The target was an LprI family lysozyme inhibitor protein from Acinetobacter.

Target sequence: MKNILLILLGLLSSFSAYAQCQTGNVYTDIACYEKKLKEDKQELNKIYNGFYASLDEEGKTTLNESQKAWIVYREKECNGLMAYFAPESQGGGPYLMTLSCTVTKTAERIKELKGYLE

Starting minibinder sequence: DYVDLSGLDFETVMELDQLSPKQQRFVVELAKKAPNMTEEEAKEILREQGFSEKEVEAAMKYIELKLKEMQ

Backbone model:
Amino acid sequence: MKNILLILLGLLSSFSAYAQCQTGNVYTDIACYEKKLKEDKQELNKIYNGFYASLDEEGKTTLNESQKAWIVYREKECNGLMAYFAPESQGGGPYLMTLSCTVTKTAERIKELKGYLE
Amino acid sequence: DYVDLSGLDFETVMELDQLSPKQQRFVVELAKKAPNMTEEEAKEILREQGFSEKEVEAAMKYIELKLKEMQ
């Protein structure tokens, strides 16, 4: 019973963090995601620099190739492919879609790089 | 249009990735106008938009790459 409660609390915390920028107001949500993206890019850069410093020259080369490919992929996916399928609409809806994509993938990359350091 | 970084060196990619979405969009749109301006005019436009000198350097590498692609 205690172990089940701790698992549920962990899951609720995860859902709350994800839903923070999904208020239903497009411009409020854009501002929220833009702030989160800025913070996550800074965090990713910090993790990258720490990982880079821990590697020998071959590892540094491999990390940099991986990171460049990932940045190029993220931009082509979120601001290329997804943007192509975003409906033509007035207001911020299409931008909200591509911005949330960028935020989601950046948060995932943070976790991926942290995984190498564990 | 989006900022296509695939032809740039790693350090330039990292610098351009640190730009805000608004700044990235500005660089993409400026590159479309670049055939009609000098290098110094483009740099000054970027400075007027609040780009730091390091950001201007990276943005100009993107713009120069896109100018080559237009040939």
């Amino acid at each position: 019973m205690k172990n089940i409660l701790l698992i549920l609390l962990g899951l609720l915390s995860s859902f709350s963090a994800y839903a923070q920028c999904q208020t239903g107001n497009v411009y409020t949500d854009i501002a929220c995601y833009e702030k989160k993206l800025k913070e996550d890019k800074q965090e990713l850069n910090k993790i990258y620099n720490g990982f880079y410093a821990s590697l020998d020259e071959e590892g540094k080369t491999t990390l940099n190739e991986s990171q460049k490919a990932w940045i190029v992929y993220r931009e082509k996916e979120c601001n290329g492919l997804m943007a192509y399928f975003a409906p033509e609409s007035q207001g911020g809806g299409p931008y909200l879609m591509t911005l949330s994509c960028t935020v989601t993938k950046t948060a995932e990359r943070i976790k991926e790089l942290k995984g190498y350091l564990e | 249009d989006y900022v296509d970084l695939s032809g740039l060196d790693f350090e330039t990619v990292m610098e351009l990735d640190q730009l805000s979405p608004k700044q990235q969009r500005f660089v993409v749109e400026l590159a479309k106008k670049a055939p009609n301006m000098t290098e110094e005019e483009a740099k000054e436009i970027l400075r007027e938009q609040g780009f730091s000198e390091k950001e201007v350097e990276a943005a100009m590498k993107y713009i120069e790459l896109k100018l080559k692609e237009m040939q």

All structures and outcomes here were computed rather than measured, with each change judged by how a model rated the predicted interface.

## Round 1

The binder received L8Y/M14F/R25H. Its L8 backbone had hydrogen-bonded to target K68, M14 had packed on target Y48, and R25 had grazed target Y95. By the model, the variant was far less likely to bind than the starting design. Y8 reached target A69 and V72, and H25 met Y95, but F14 left Y48. The new contacts apparently could not replace the original ones.

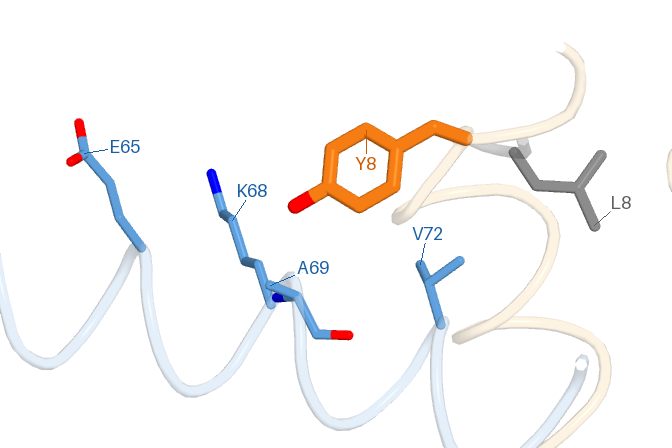
L8Y near target K68, A69 and V72, with the old binder laid onto the new pose (old side chain gray, new orange, target residues blue). In every panel, a dashed line is a polar contact in that particular model; some don't hold up in repeat predictions, and the text doesn't count them.

## Round 2

Y2W/D4L/F10L altered three contact points. Y2 had lain against target E75, K76, N79 and G80, D4 had formed a salt bridge with K76, and F10 had packed on target Y48, N64, Q67 and K68. Binding became less likely, by the model. L10 kept all four partners, but W2 retained only E75 and uncharged L4 lost K76, suggesting that the N-terminal loop had loosened.

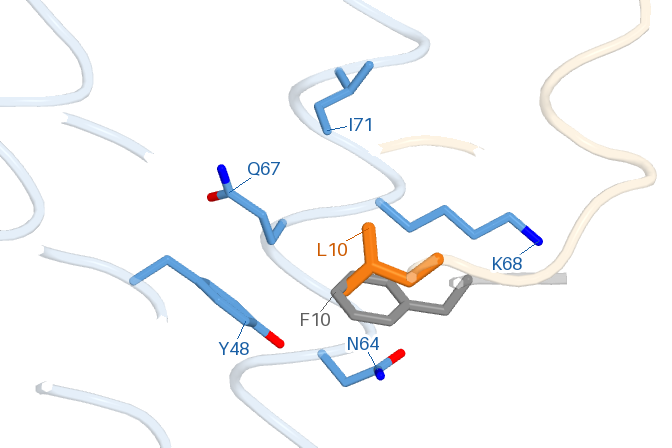
F10L among target Y48, N64, Q67 and K68.

## Round 3

F10N/M14Y/P21F replaced two first-helix residues that shared target Y48 and a proline resting on target Y95. The model found this variant much less likely to bind and could not place it reliably. Small, polar asparagine may have been a poor substitute for the phenyl ring, though either bulky newcomer could also have interfered.

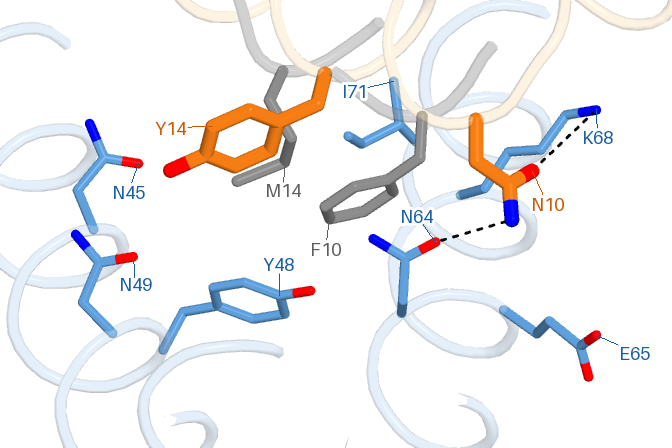
F10N and M14Y near target Y48, N64 and K68.

## Round 4

In S6Y/L8A/M14L, the outgoing S6 had brushed target K68 and V72, L8 had made its backbone bond to K68, and M14 had touched target Y48. The predicted likelihood of binding fell sharply. No dependable pose emerged, so contacts could not explain the loss.

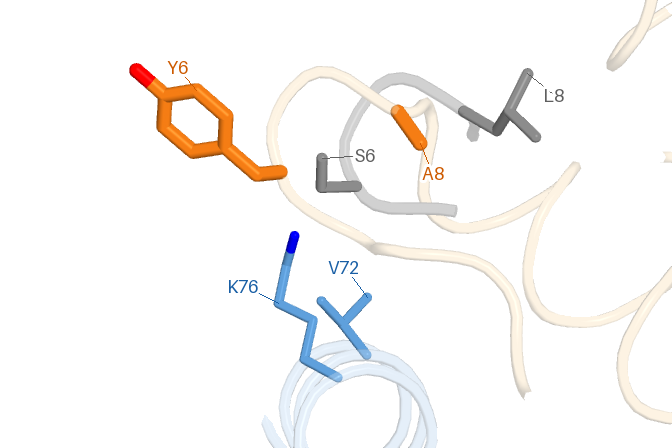
S6Y and L8A near target V72 and K76, with the variant laid onto the earlier design's pose.

## Round 5

F10Q/V13Y/D17L ran along one face of the binder's first helix. F10 had sat by target Y48, V13 against target K68 and I71, and D17 in salt bridges with target K41 and R74. This design was far less likely to bind, by the model, and its position was uncertain. Removing a ring and a charge while enlarging the valine between them plausibly spoiled the fit.

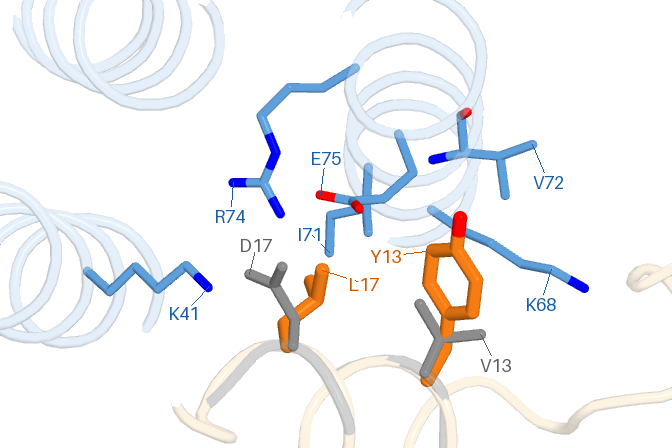
D17L and V13Y near target K41, I71 and R74, with the variant laid onto the earlier design's pose.

## Round 6

V3F/Q18M/E69Q changed residues with little contact: V3 had skimmed target E75, Q18 had skimmed target K41 and N45, and E69 had no steady partner. The model judged the variant far more likely to bind, and it became the running best with all three replacements. M18 packed on target K41 and Q42, and binder R25 gained a hydrogen bond to target Y95, while F3 and Q69 added little direct contact. Methionine may have suited the hydrocarbon stems of those polar side chains, but its contribution was not isolated.

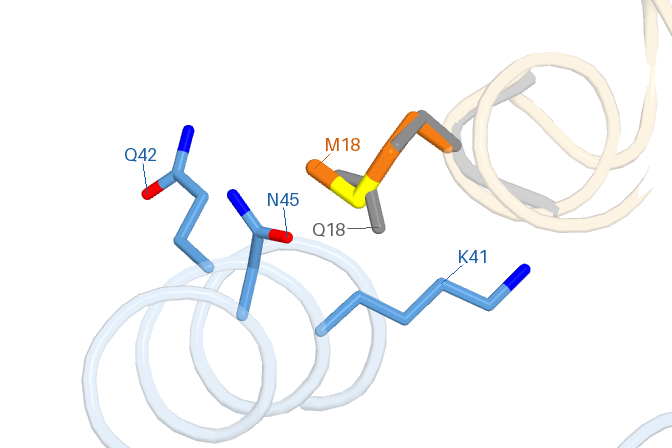
Q18M beside target K41, Q42 and N45.

## Round 7

Y2H/D4E/D9E was made in the running best, where Y2 covered target E75, K76, N79 and G80, D4 paired with K76, and D9 grazed target K68. The result was less likely to bind, by the model. E4 preserved the salt bridge, but H2 touched only N79 and E9 had no lasting contact. The smaller ring's reduced coverage was a plausible cause.

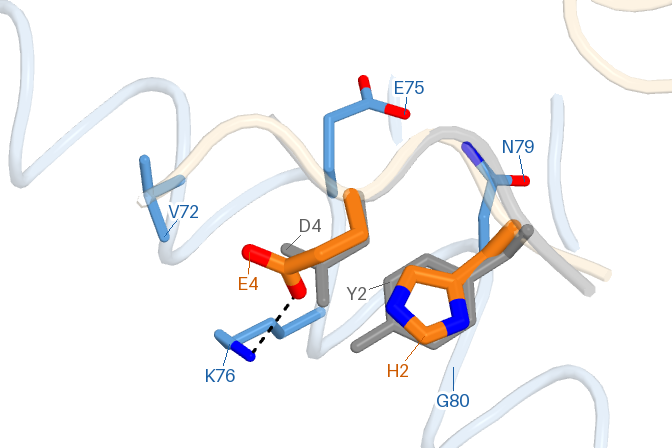
Y2H and D4E near target E75, K76, N79 and G80.

## Round 8

L5P/S6E/E15I replaced L5, lightly touching target I71 and V72; S6, lightly touching V72 and target K76; and E15, which had no stable contact. Modelled binding became more likely, and all three entered the running best. P5 packed on target E75, while E6 lay on V72 and formed a second salt bridge to K76. Binder F3 and D4 also settled against the target, though I15 stayed clear. Proline may have stiffened the loop while glutamate supplied a complementary charge.

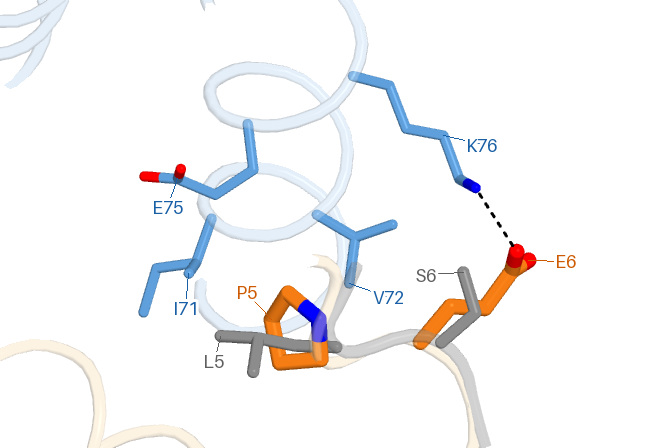
S6E and L5P along target I71, V72, E75 and K76.

## Round 9

E6P/L8Q/F10M changed the glutamate paired with target K76, the leucine whose backbone bound target K68, and the ring beside target Y48. By the model, binding was much less likely than for the running best. Q8 and M10 kept the old contacts, but the pose shifted, P6 disengaged, and binder Y2 lost target E75 and G80. Losing the salt bridge and constraining the backbone there may have displaced the loop.

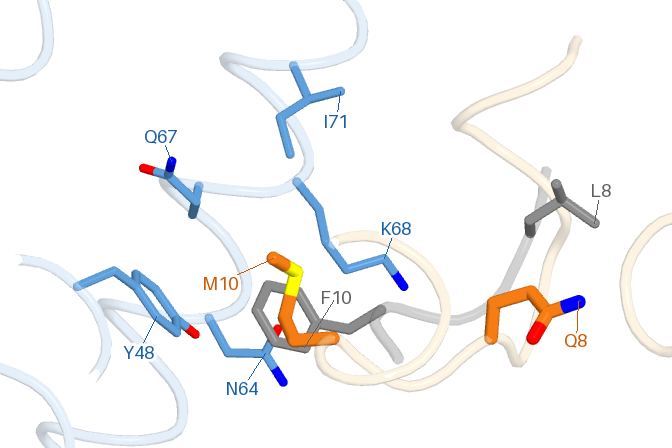
F10M and L8Q near target Y48, Q67 and K68.

## Round 10

Before F3L/E6K/K22Y, F3 had packed on target E75, E6 had engaged target V72 and K76, and K22 had lacked a regular partner. The variant proved far less likely to bind in the model. K6 still touched K76 but could not form a salt bridge, L3 hardly reached E75, and Y22 stayed unengaged. Charge reversal beside a lysine was a likely contributor.

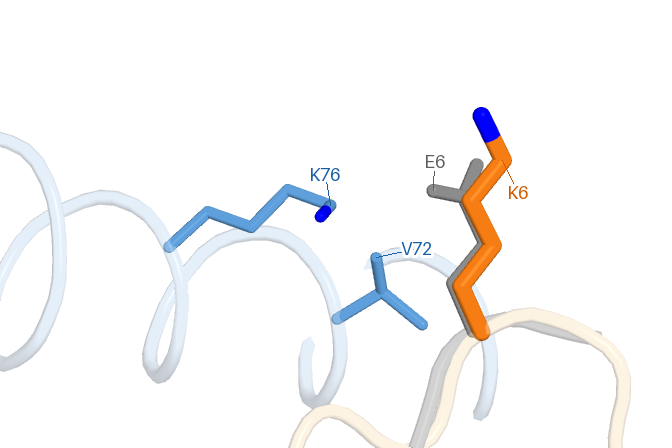
E6K beside target V72 and K76.

## Round 11

D4G/P5I/V13I replaced D4 on target K76, P5 on target E75, and V13 on target K68 and I71. The model's prospects for binding dropped steeply. I13 kept its partners, but G4 and I5 held none, and binder Y2 lost most of its contacts as F3 moved onto target N79 and G80. Adding glycine and removing proline probably let the loop rearrange.

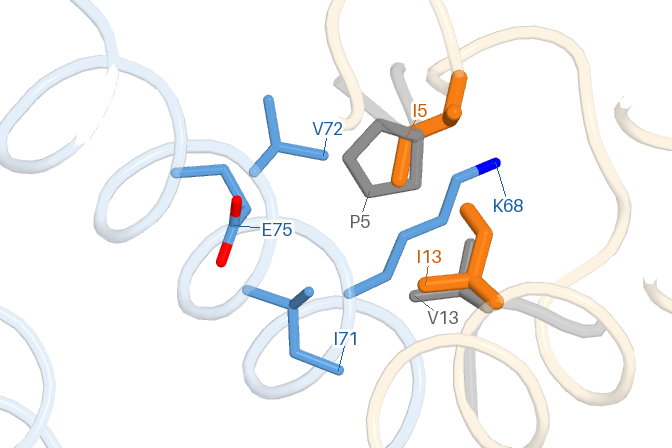
V13I and P5I near target K68, I71, V72 and E75.

## Round 12

P5L/E6S/E11P restored two starting residues in place of P5, on target E75, and E6, on target V72 and K76; E11 had no steady contact. The model rated this design less likely to bind. L5 and S6 again only skimmed the surface, and binder F3 and D4 lost their packing. This supported a role for the P5 and E6 pair, although P11, itself out of contact, could have contributed to the decline.

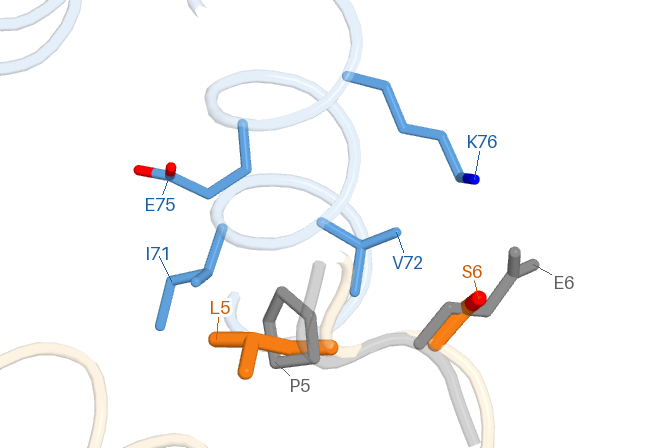
E6S and P5L along target I71, V72, E75 and K76.

## Round 13

D4S/D9K/K22I removed three charged side chains: D4 had paired with target K76, D9 had brushed target K68, and K22 had been free. Predicted binding was less likely. S4 lost K76, while K9 and I22 made only glancing contacts. Binder M14 also left target Y48, and D17 lost its salt bridge to target K41. Two fewer acids and a relocated lysine probably suited this lysine-rich surface poorly.

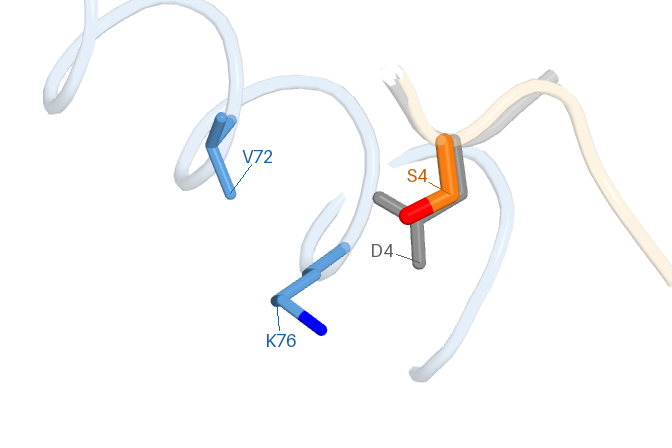
D4S near target V72 and K76.

## Round 14

With D9N/M14F/Q24L, the residues replaced were M14, against target Y48, and D9 and Q24, just touching target K68 and K41 respectively. The variant was far less likely to bind, by the model. F14 packed on target N45 instead of Y48, N9 still grazed K68, and L24 made no firm contact. As in round 1, phenylalanine missed Y48, hinting that flexible methionine fitted this spot better.

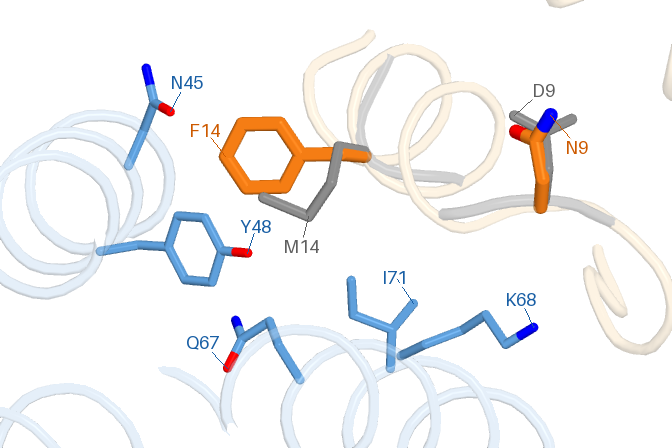
M14F and D9N near target N45, Y48 and K68.

## Round 15

Y2E/V13I/M70R exchanged the tyrosine spanning target E75, K76, N79 and G80, the valine on target K68 and I71, and a methionine outside the interface. Binding came out much less likely in the model. E2 made only a hydrogen bond to the G80 backbone, I13 kept its partners, and R70 had none. Binder L8 and D17 also lost bonds to target K68 and K41. A single hydrogen bond seemed a poor exchange for the ring's broad contact.

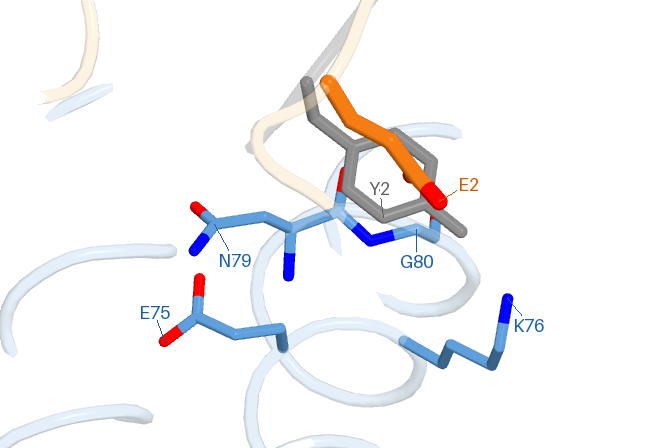
Y2E beside target E75, K76, N79 and G80.

## Round 16

L8N/D17E/L19F involved L8, backbone-bonded to target K68; D17, bridging target K41 and R74; and L19, at the edge of K41. The model made binding far less likely and settled on no trustworthy pose. Glutamate kept the charge, so its extra length may have mattered, particularly with the target's negative E75 nearby. The other two replacements could equally have been responsible.

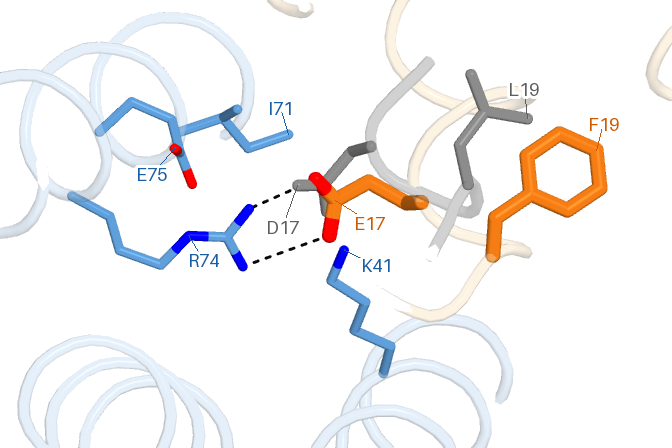
D17E and L19F near target K41, R74 and E75.

## Round 17

E6R/P21A/R25Y replaced the glutamate paired with target K76 and two second-helix residues packed on target Y95, of which R25 also hydrogen-bonded to it. A large fall in the modelled likelihood of binding followed. R6 still lay on target V72 and K76 but put like charges together, A21 scarcely reached Y95, and Y25 lost it. Both ends of the interface appeared to suffer.

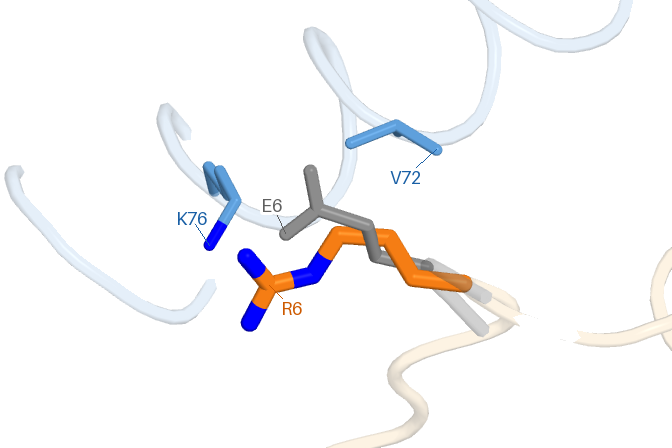
E6R beside target V72 and K76.

## Round 18

F10Y/V13I/R25K made conservative changes to F10, on target Y48, N64, Q67 and K68; V13, on K68 and target I71; and R25, on target Y95. The design was less likely to bind, by the model. Y10 and I13 kept their partners, but K25 lost Y95, and binder L8, M14 and D17 each lost a contact. Slightly larger side chains may have nudged the helix, and lysine lacked arginine's flat, hydrogen-bonding tip.

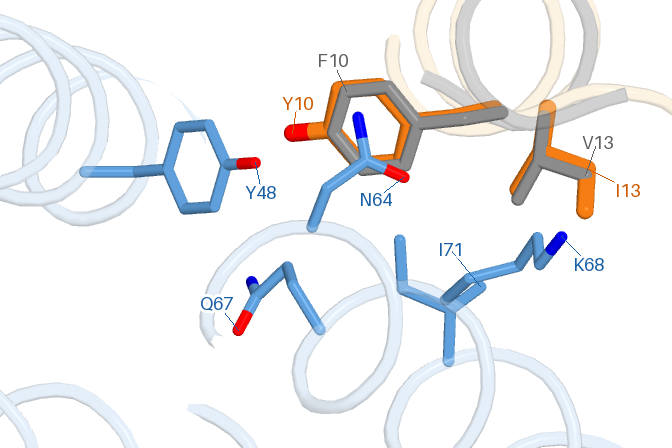
F10Y and V13I among target Y48, N64, Q67, K68 and I71.

## Round 19

In Y2G/L19K/K22Y, the old Y2 had covered target E75, K76, N79 and G80, L19 had grazed target K41, and K22 had no consistent partner. The model considered the variant far less likely to bind. K19 gained a backbone hydrogen bond to K41, but G2 and Y22 held nothing. Removal of the N-terminal ring was the most apparent explanation.

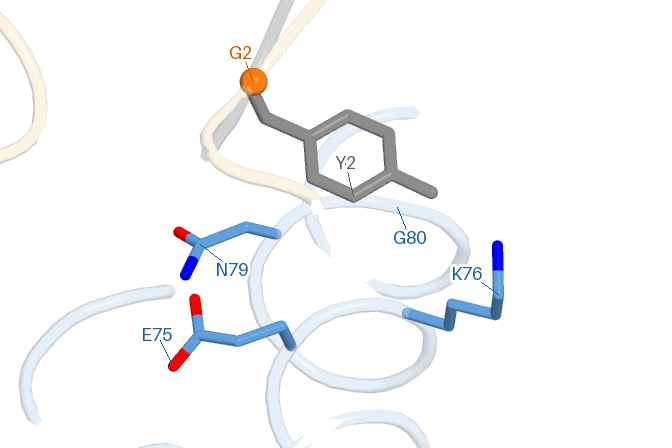
Y2G near target E75, K76, N79 and G80.

## The final design

The best design overall came from round 8 and carried V3F/L5P/S6E/E15I/Q18M/E69Q. By the model, it was far more likely to bind than the start, and its interface was predicted with confidence.

Final sequence: DYFDPEGLDFETVMILDMLSPKQQRFVVELAKKAPNMTEEEAKEILREQGFSEKEVEAAMKYIELKLKQMQ

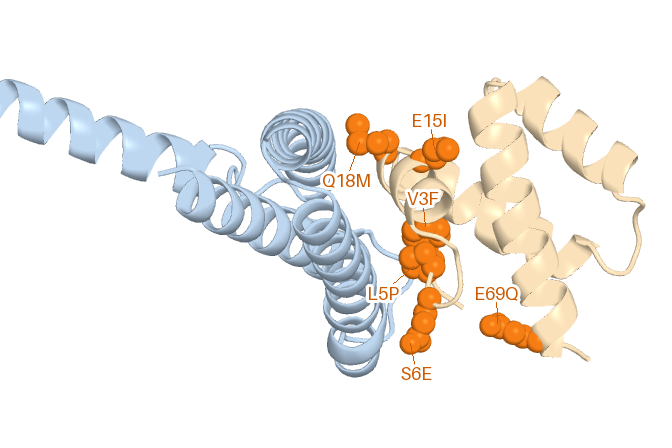
The whole final complex, with the target pale blue, the binder pale orange and side chains changed from the start as orange spheres.

## What the target wanted

The predictions favored a binder loop fitted along the target helix around K76, with tyrosine at position 2, phenylalanine at 3, proline at 5, and acids at 4 and 6 flanking that lysine. Leucine at 8 was retained, with its backbone bonded to target K68.

In the binder's first helix, they favored nonpolar F10, V13 and M14 against target Y48, K68 and I71, a short acid at 17 between target K41 and R74, and methionine at 18 on target K41 and Q42. Binder P21 and R25 completed the interface at target Y95.

Less favored designs had a positive charge at binder position 6, no acid at 4, no tyrosine at 2, a ring at 14, or larger residues at 13. Because replacements always came in threes, these preferences remained inferences about combinations, and a role for the non-contacting I15 and Q69 was never established.